# Editing a nanobody against a Campylobacterota transposase domain

The target, a transposase IS200-like domain-containing protein from Campylobacterota: MPRRPRIEIAGYYYIINRGVDKMNIFRHPDDYEYFEELMCFYMKSYEITLHNYCLMSNHYHLLIETSTGNLSTFMRQLNMNYAIYYNKKYKRTGHLWQGRLGRIHVENRKEFISNRRNWNW

The starting nanobody: EVQLVESGGGLVQAGGSLRLFCAASGFTLSGKFMAWLRQAPGKRREWVALIFYLDITVYADSVKDRFTISRDNAKNTVSLQMNSLKPEDTAIYFCARPSLKENDLWGQGTQVTVSS

Folding the sequences together gives this model.
């Protein structure tokens, strides 16, 4: 039986992720800043266009556009690196995020065209 | 008013060392996400070293353990110490302040040439 190639498609995605046990994932302004820096780095690295986002104390929302099939890799890197930072800073162990990739919804791009930002190096 | 200026480039023998500097004016470097990138002739520009908000550092695999990025808040500079240089490291090196919300800020670059 031949292996089926793994395919993710370019598209628009709405993403929500939240902390376990209703935990605040952002406790200090520095935490928001670092998460935004990680977003900046990984979005450039994976050529992700950011259309909108919201960081709440216990969850975040992203509206993003992918040009290749790299969505899950981008999300894994972002969430993992923030969790490492958070656990080190607050002296905790275990999972930070309720789901490894969060909840991901395909979005209709017709209503979300906005000003473009540079998203690569 | 706001700018980055790189310096410290030059010609160096393989195996040698060089230290690059990036001076910021018009803003304070402390706490800013800063990056060094390089571009070799005919190749895409690539990041090589990053320094995040809390001085957390990340390196490209090709330079890990040879290059060190650091920040001097008193002089408002970021530097890149480059050791064990190889001919493959020959490139124009750029200092940048990447941004999620605005256009990235770039310096003009400084040439590093590593001879065999």
């Amino acid at each position: 039986m031949p292996r089926r190639p793994r395919i993710e498609i370019a598209g628009y995605y709405y993403i929500i992720n939240r902390g376990v046990d209703k935990m605040n994932i952002f406790r200090h302004p520095d935490d928001y800043e670092y998460f935004e820096e990680l977003m900046c780095f990984y979005m450039k690295s994976y050529e992700i266009t950011l259309h909108n986002y919201c960081l709440m104390s216990n969850h975040y929302h992203l509206l993003i556009e992918t040009s290749t099939g790299n969505l899950s890799t981008f999300m894994r890197q972002l969430n993992m690196n923030y969790a490492i930072y958070y656990n080190k800073k607050y002296k905790r162990t275990g999972h930070l995020w309720q789901g490894r990739l969060g909840r991901i919804h395909v979005e209709n791009r017709k209503e979300f065209i906005s000003n473009r930002r540079n998203w690569n190096w | 008013e706001v700018q980055l200026v790189e310096s410290g480039g030059g010609l160096v023998q393989a195996g040698g060392s060089l230290r690059l500097f990036c001076a910021a004016s018009g803003f304070t470097l402390s706490g800013k996400f800063m990056a060094w990138l390089r571009q070799a002739p005919g190749k895409r520009r690539e990041w090589v070293a990053l320094i995040f908000y809390l001085d957390i550092t990340v390196y490209a695999d090709s330079v890990k353990d040879r290059f060190t990025i650091s920040r001097d808040n008193a002089k408002n500079t970021v530097s890149l110490q480059m050791n064990s240089l190889k001919p493959e490291d020959t490139a124009i090196y750029f200092c940048a302040r990447p941004s999620l919300k605005e256009n990235d800020l770039w310096g003009q670059g400084t040439q590093v040439t590593v001879s065999s």

Numbering runs sequentially along each chain, without an antibody scheme. The site is mostly helical, with acidic Glu33, Glu36 and Glu37 near hydrophobic Tyr34, Met39, Cys40 and Phe41. The nanobody's three binding loops, CDR1 to CDR3, cover this surface, while its framework reaches the target's Trp121.

Every structure and binding effect here is computed, not measured. Each step edits the best design so far, called the parent, and only improvements are carried forward.

## Step 1: Y53N and V58I

Problem: How do these CDR2 edits change affinity for the target?

Solution: They probably raise it, so the variant becomes the parent. Binder Asn53 loses tyrosine's hydrogen bond to target Asp30 but keeps a backbone hydrogen bond with target Glu37. Binder Ile58, like valine, makes no steady contact, although nearby Ile56 now meets target Tyr85. Neither edit can be credited alone.

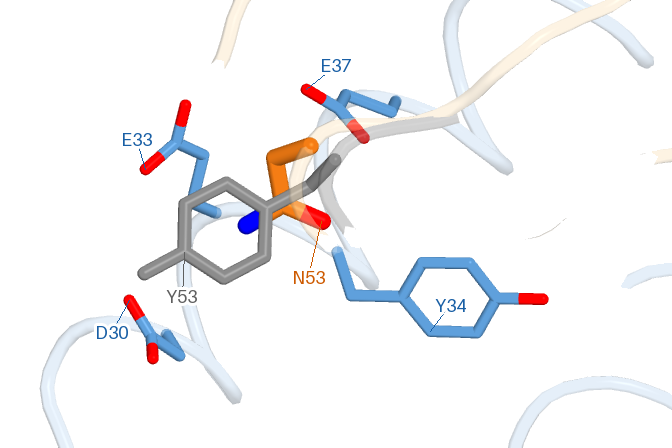
Y53N beside target Asp30, Glu33 and Glu37, with the old side chain gray, the new one orange and the target blue. These views use one predicted model apiece and draw its polar contacts as dashes; the discussion ignores those that don't recur across predictions.

## Step 2: N53R and D104S

Problem: Does this variant hold the target as well as the parent?

Solution: No, its predicted hold is far weaker. In CDR2, Arg53 adds salt bridges to target Asp30, Glu33 and Glu37. In CDR3, Ser104 reduces aspartate's salt bridge with target Lys44 to a hydrogen bond. Exposed charge pairs compete with water, so the new ones may be worth little.

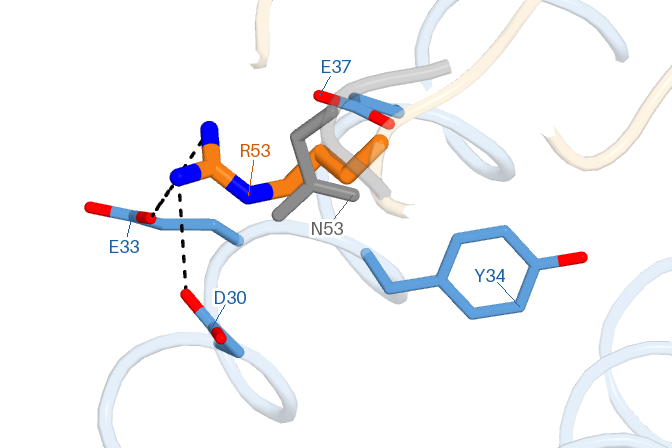
N53R among target Asp30, Glu33 and Glu37.

## Step 3: G31P and D104E

Problem: Do these edits do anything to binding?

Solution: Yes, they are predicted to weaken it. Binder Glu104 preserves the salt bridge to target Lys44, and Pro31 in CDR1, like glycine, only grazes the target. Binder Leu100 loses target Tyr53. Proline may restrict the backbone, but the contacts offer no clear cause.

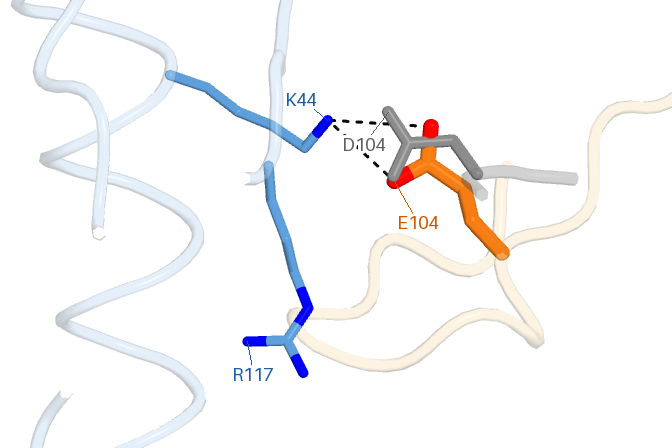
D104E near target Lys44 and Arg117.

## Step 4: F33M and F52Y

Problem: What do these edits in CDR1 and CDR2 do to affinity?

Solution: They probably lower it. Binder Met33 gives up phenylalanine's contact with target Cys40 while reaching Tyr34 and Leu38. Binder Tyr52 loses target Leu38. The nanobody shifts and framework Leu37 leaves target Trp121, suggesting that these side chains help set its seating.

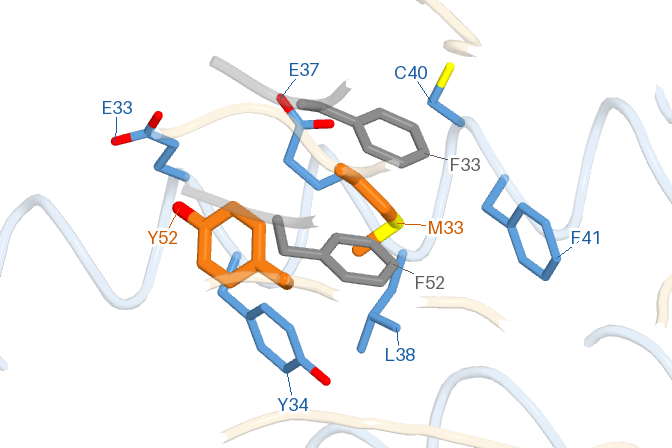
F33M and F52Y near target Tyr34, Glu37, Leu38 and Phe41.

## Step 5: F33I and F52V

Problem: Is the parent's grip preserved with these branched side chains?

Solution: No, the modelled grip is much weaker, and no reliable pose emerges. The parent's two rings cover target Tyr34, Glu37, Leu38, Cys40 and Phe41 between them. Shrinking both may leave too much of that helix uncovered.

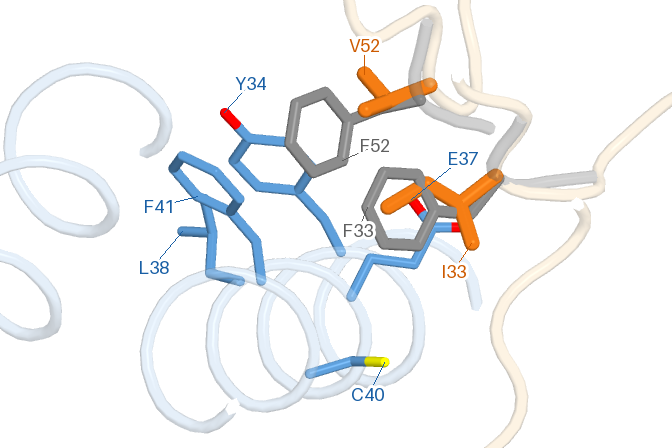
F33I and F52V laid onto the parent's pose, by target Tyr34, Glu37 and Phe41.

## Step 6: P98I and E102Q

Problem: Does this CDR3 pair affect binding?

Solution: Yes, it strengthens predicted binding, giving a new parent. Binder Ile98 touches target Lys44 and Trp121 as proline did, and Gln102, like glutamate, only brushes target Arg117. The contacts do not explain the gain. A freer backbone or less negative charge near an acidic site could contribute.

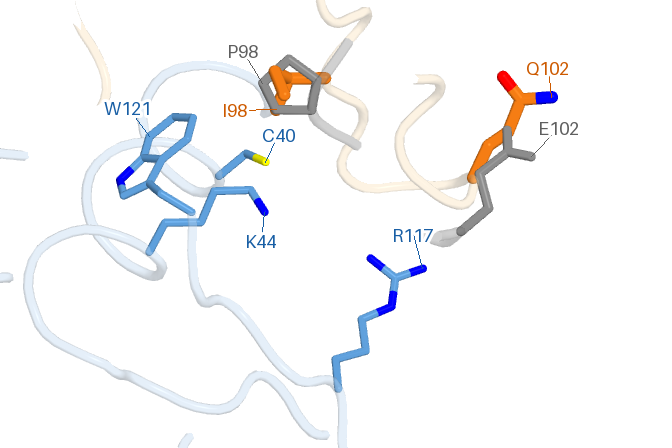
P98I and E102Q with target Lys44, Arg117 and Trp121.

## Step 7: L50A, N53K and D104H

Problem: How does affinity respond to these three edits?

Solution: It probably falls sharply. In CDR2, Ala50 keeps target Phe41 but loses Trp121, while Lys53 trades asparagine's hydrogen bonds for a salt bridge to target Glu33. Binder His104 drops the bridge to target Lys44, and the pose moves. One new charge pair apparently cannot offset these losses.

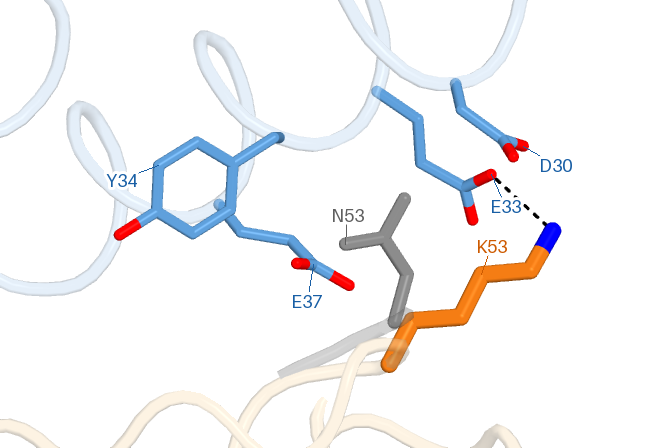
N53K beside target Asp30, Glu33 and Glu37.

## Step 8: G31P, L54R and S99R

Problem: Does this variant hold on as well as the parent?

Solution: No, it is expected to hold far less well and has no dependable pose. The parent's Leu54 in CDR2 rests against target Asp30 and Tyr85, while Gly31 and CDR3's Ser99 hardly reach the target. Two long arginines and a rigid proline may not fit, but their effects cannot be separated.

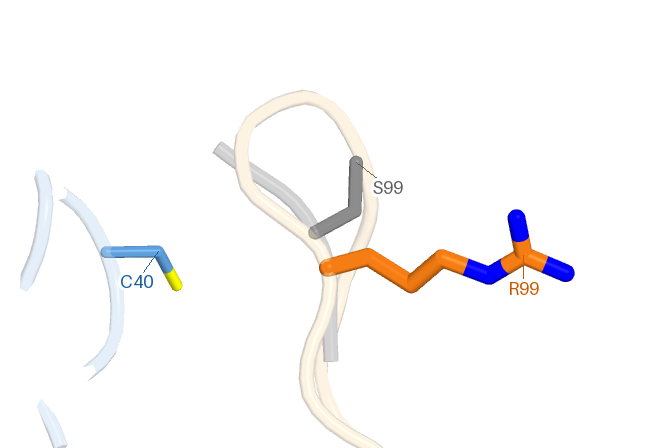
S99R next to target Cys40.

## Step 9: L54Y and L100F

Problem: Do these two aromatic replacements alter binding?

Solution: Yes, computed binding weakens greatly. Binder Tyr54 leaves target Asp30, keeps Tyr85 and reaches Lys88 and Lys89. Binder Phe100 retains most of leucine's contacts, including target Met39, Cys40 and Trp119, but loses target Leu50. As the pose shifts, binder Phe52 leaves target Glu37 and Leu38, and framework Trp47 leaves target Trp121. These distant losses may outweigh the additions.

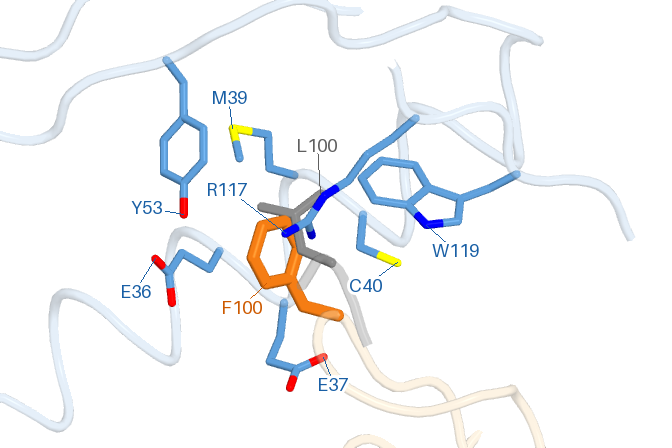
L100F among target Glu36, Met39, Cys40 and Trp119.

## Step 10: F52L, N53D and L100V

Problem: How does this trio change affinity?

Solution: It probably lowers it a great deal. In a shifted pose, binder Leu52 and Asp53 keep only target Tyr34, and Val100 touches only target Glu37. Valine seems too short to fill leucine's pocket, and aspartate brings negative charge toward an acidic patch.

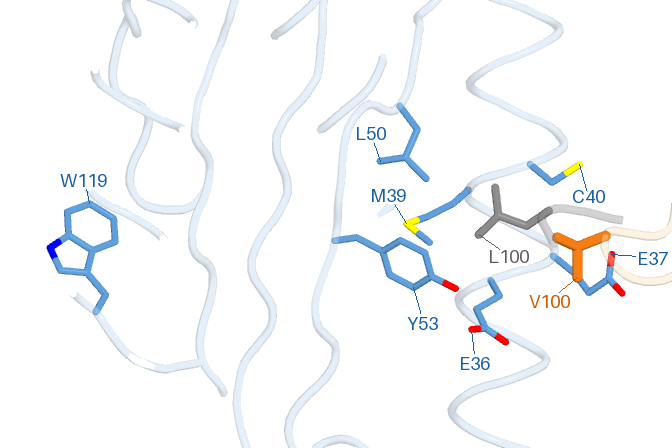
L100V near target Glu37, Met39, Cys40 and Tyr53.

## Step 11: N53S and L100F

Problem: Does this variant match the parent's hold?

Solution: No, the prediction is far weaker. Binder Ser53 loses asparagine's hydrogen bonds to target Asp30 and Glu37. Phe100 still meets target Met39, Cys40 and Tyr53, but not Leu50 or Trp119. The pose moves and binder Phe52 again leaves target Glu37, hinting that the two loops struggle to fit simultaneously.

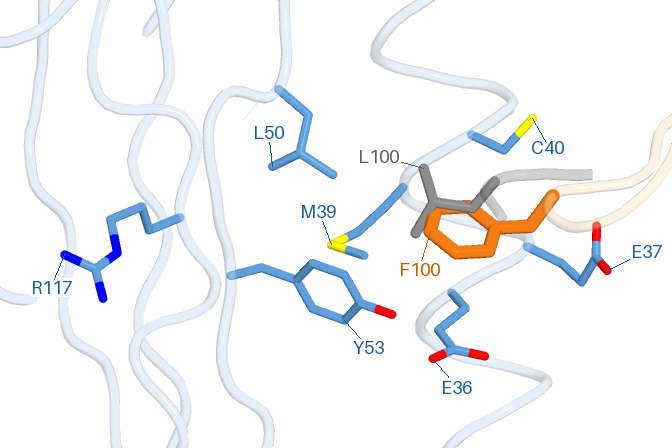
L100F with target Glu36, Met39, Cys40 and Tyr53.

## Step 12: G31E and N53Y

Problem: Does binding change with these edits?

Solution: Yes, it is predicted to weaken drastically, with no trustworthy pose. The parent's Gly31 sits near target Glu33 and Glu37, which could repel a glutamate. Binder Tyr53 restores the starting residue, undoing half of step 1, so it may share the blame.

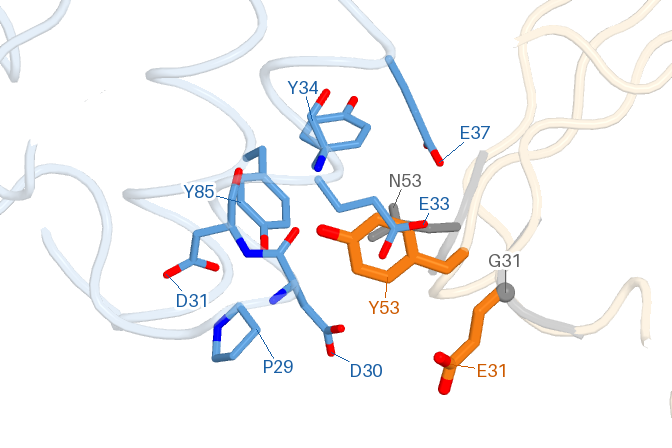
N53Y and G31E laid onto the parent's pose, near target Asp30, Glu33 and Glu37.

## Step 13: L100F and K101L

Problem: What happens to affinity with these adjacent CDR3 edits?

Solution: It probably drops steeply, and the model cannot place the nanobody with confidence. Leucine cannot form the salt bridge that binder Lys101 makes with target Glu36. Losing that link while enlarging the neighboring pocket residue may unsettle the loop.

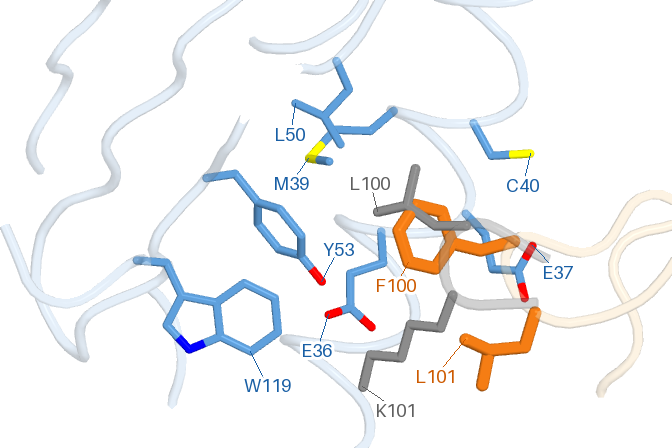
L100F and K101L by target Glu36, Met39 and Tyr53.

## Step 14: I98W and S99F

Problem: Does the nanobody hold on as well with these rings in CDR3?

Solution: No, its computed hold is much poorer, and its placement is uncertain. The parent's Ile98 already lies against target Lys44 and Trp121, with Ser99 just brushing target Cys40 and Arg117. Two large rings plausibly crowd this space.

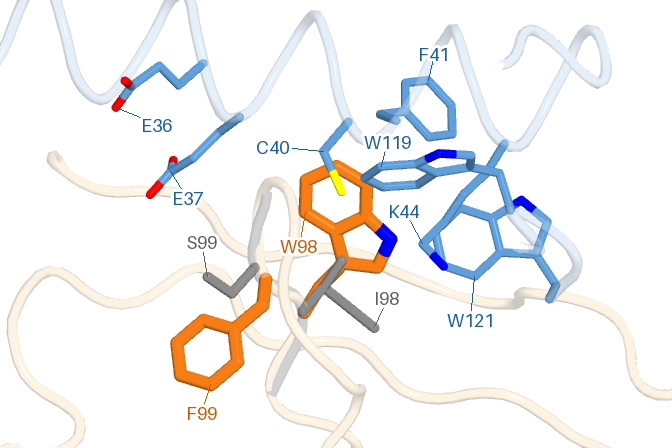
I98W and S99F laid onto the parent's pose, near target Cys40, Lys44 and Trp121.

## Step 15: G31Y and K101R

Problem: Do these edits make any difference to binding?

Solution: Yes, modelled binding is far weaker, without a convincing pose. Binder Arg101 keeps the charge that pairs lysine with target Glu36, though its shape differs. Every variant replacing binder Gly31 has lost ground, so that position may need glycine's compactness or flexibility, but it never changes alone.

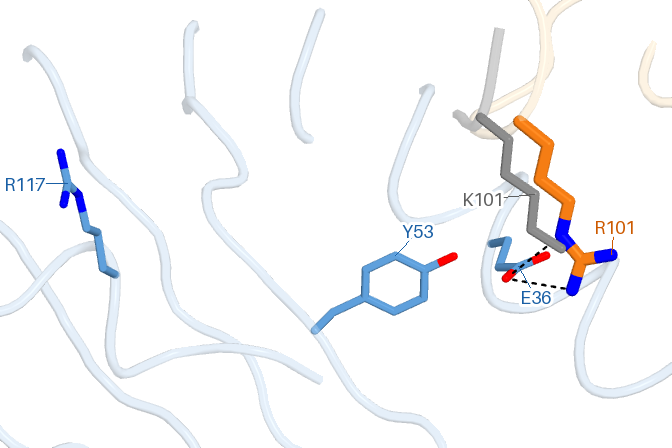
K101R near target Glu36, Tyr53 and Arg117.

## Step 16: F52T and L100F

Problem: How does this pairing change affinity?

Solution: It probably raises it, and both edits enter the parent. Binder Thr52 gives up target Glu37 and Leu38 but hydrogen-bonds to Tyr34. The pose shifts, and binder Phe33 picks up target Tyr34 and Leu38. Phe100 touches fewer residues than leucine, lying against target Glu36, Cys40 and Tyr53, with a backbone hydrogen bond to Glu37.

The earlier Phe100 variants all kept Phe52. A small polar residue there may let the nanobody settle into a pose that suits the ring at 100.

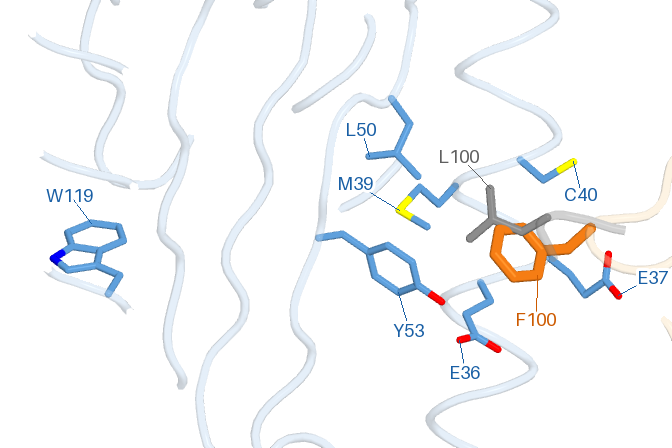
L100F against target Glu36, Glu37, Cys40 and Tyr53.

## Step 17: S30R, N53S and L54Y

Problem: Does this variant hold the target as well as its parent?

Solution: Yes, and it is predicted to hold better, so all three edits stay. Where leucine touched only target Tyr85, binder Tyr54 also spans Tyr34, Lys88 and Lys89. A ring suits both aromatic neighbors and lysine's hydrocarbon stem. Binder Ser53 loosens its contact with target Tyr34, and CDR1's Arg30, like serine, has no steady partner.

Tyr54 is the likeliest contributor, though it is not isolated. Both L54Y and N53S appeared in losing variants with Phe52, so context seems to matter.

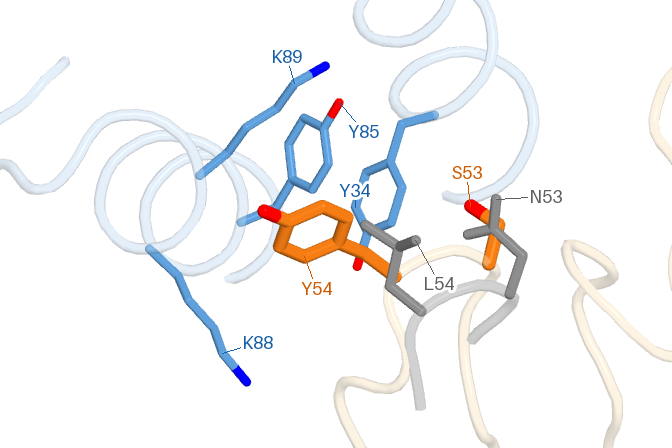
L54Y and N53S with target Tyr34, Tyr85, Lys88 and Lys89.

## Step 18: F33Y and T52G

Problem: Does this pair influence binding?

Solution: Yes, it is expected to weaken it severely. Binder Tyr33 loses target Leu38, and Gly52 has no side chain to hydrogen-bond with target Tyr34. The pose shifts, pulling binder Tyr54 off target Tyr34 and Tyr85. The parent's threonine and phenylalanine may brace this arrangement.

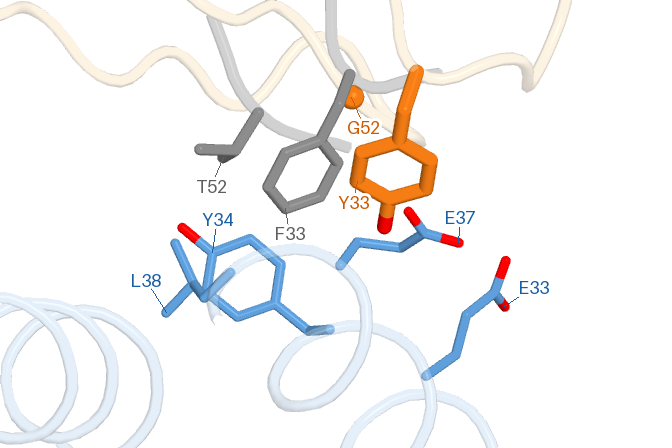
F33Y and T52G beside target Tyr34, Glu37 and Leu38.

## Step 19: S53D, I98F and F100Y

Problem: How does affinity fare with these edits?

Solution: It probably falls. Binder Tyr100 gains a hydrogen bond to target Glu36 but loses Met39, Tyr53, Arg117 and Trp119. Binder Phe98 trades target Trp121 for Phe41 and Lys44, while Asp53 settles more firmly on target Tyr34. The added hydroxyl at 100 may suit the largely hydrophobic pocket poorly.

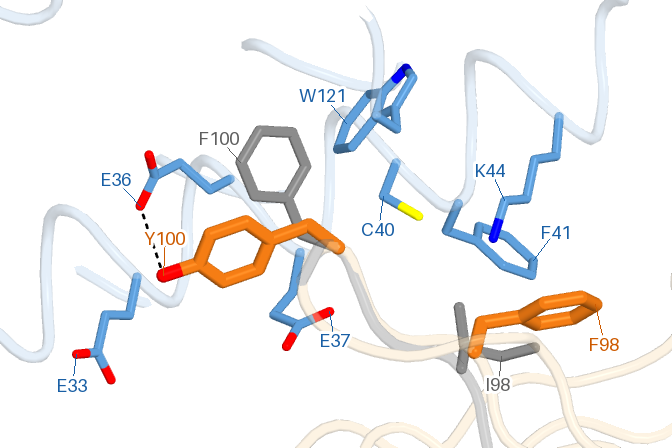
F100Y and I98F near target Glu36, Cys40, Phe41 and Trp121.

## The final design

The best design comes from step 17: EVQLVESGGGLVQAGGSLRLFCAASGFTLRGKFMAWLRQAPGKRREWVALITSYDITIYADSVKDRFTISRDNAKNTVSLQMNSLKPEDTAIYFCARISFKQNDLWGQGTQVTVSS

It carries S30R, F52T, Y53S, L54Y, V58I, P98I, L100F and E102Q. Its predicted binding is far better than the starting nanobody's, and its interface is modelled with confidence.

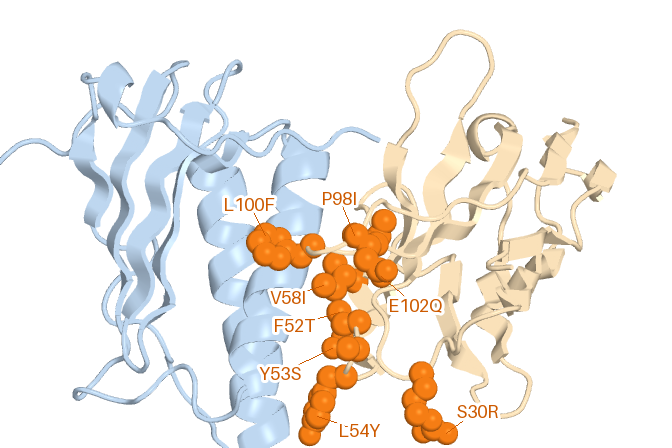
The final complex, with the target pale blue, the binder pale orange and side chains that differ from the start as orange spheres.

## What this target wants

The predictions favor hydrophobic coverage with a few well-placed polar links. Binder Phe100 occupies the pocket around target Met39, Cys40, Tyr53 and Trp119. Binder Phe33 covers target Tyr34, Glu37 and Leu38, and Tyr54 reaches target Tyr85, Lys88 and Lys89. The rings at 54 and 100 fare best alongside small, polar Thr52, which hydrogen-bonds to target Tyr34.

Around these, the models favor aliphatic binder Leu37 and Ile98 against target Trp121, with binder Trp47 and Leu50 on target Phe41. Binder Asp104 and Arg44 supply salt bridges to target Lys44 and Glu47, respectively.

They disfavor replacing binder Gly31 or Lys101, putting charge at 53, crowding 98 and 99, shrinking 33 and 52 together, and using valine or tyrosine at 100. Because every step combines edits, these preferences are inferences, and each may depend on the rest of the design.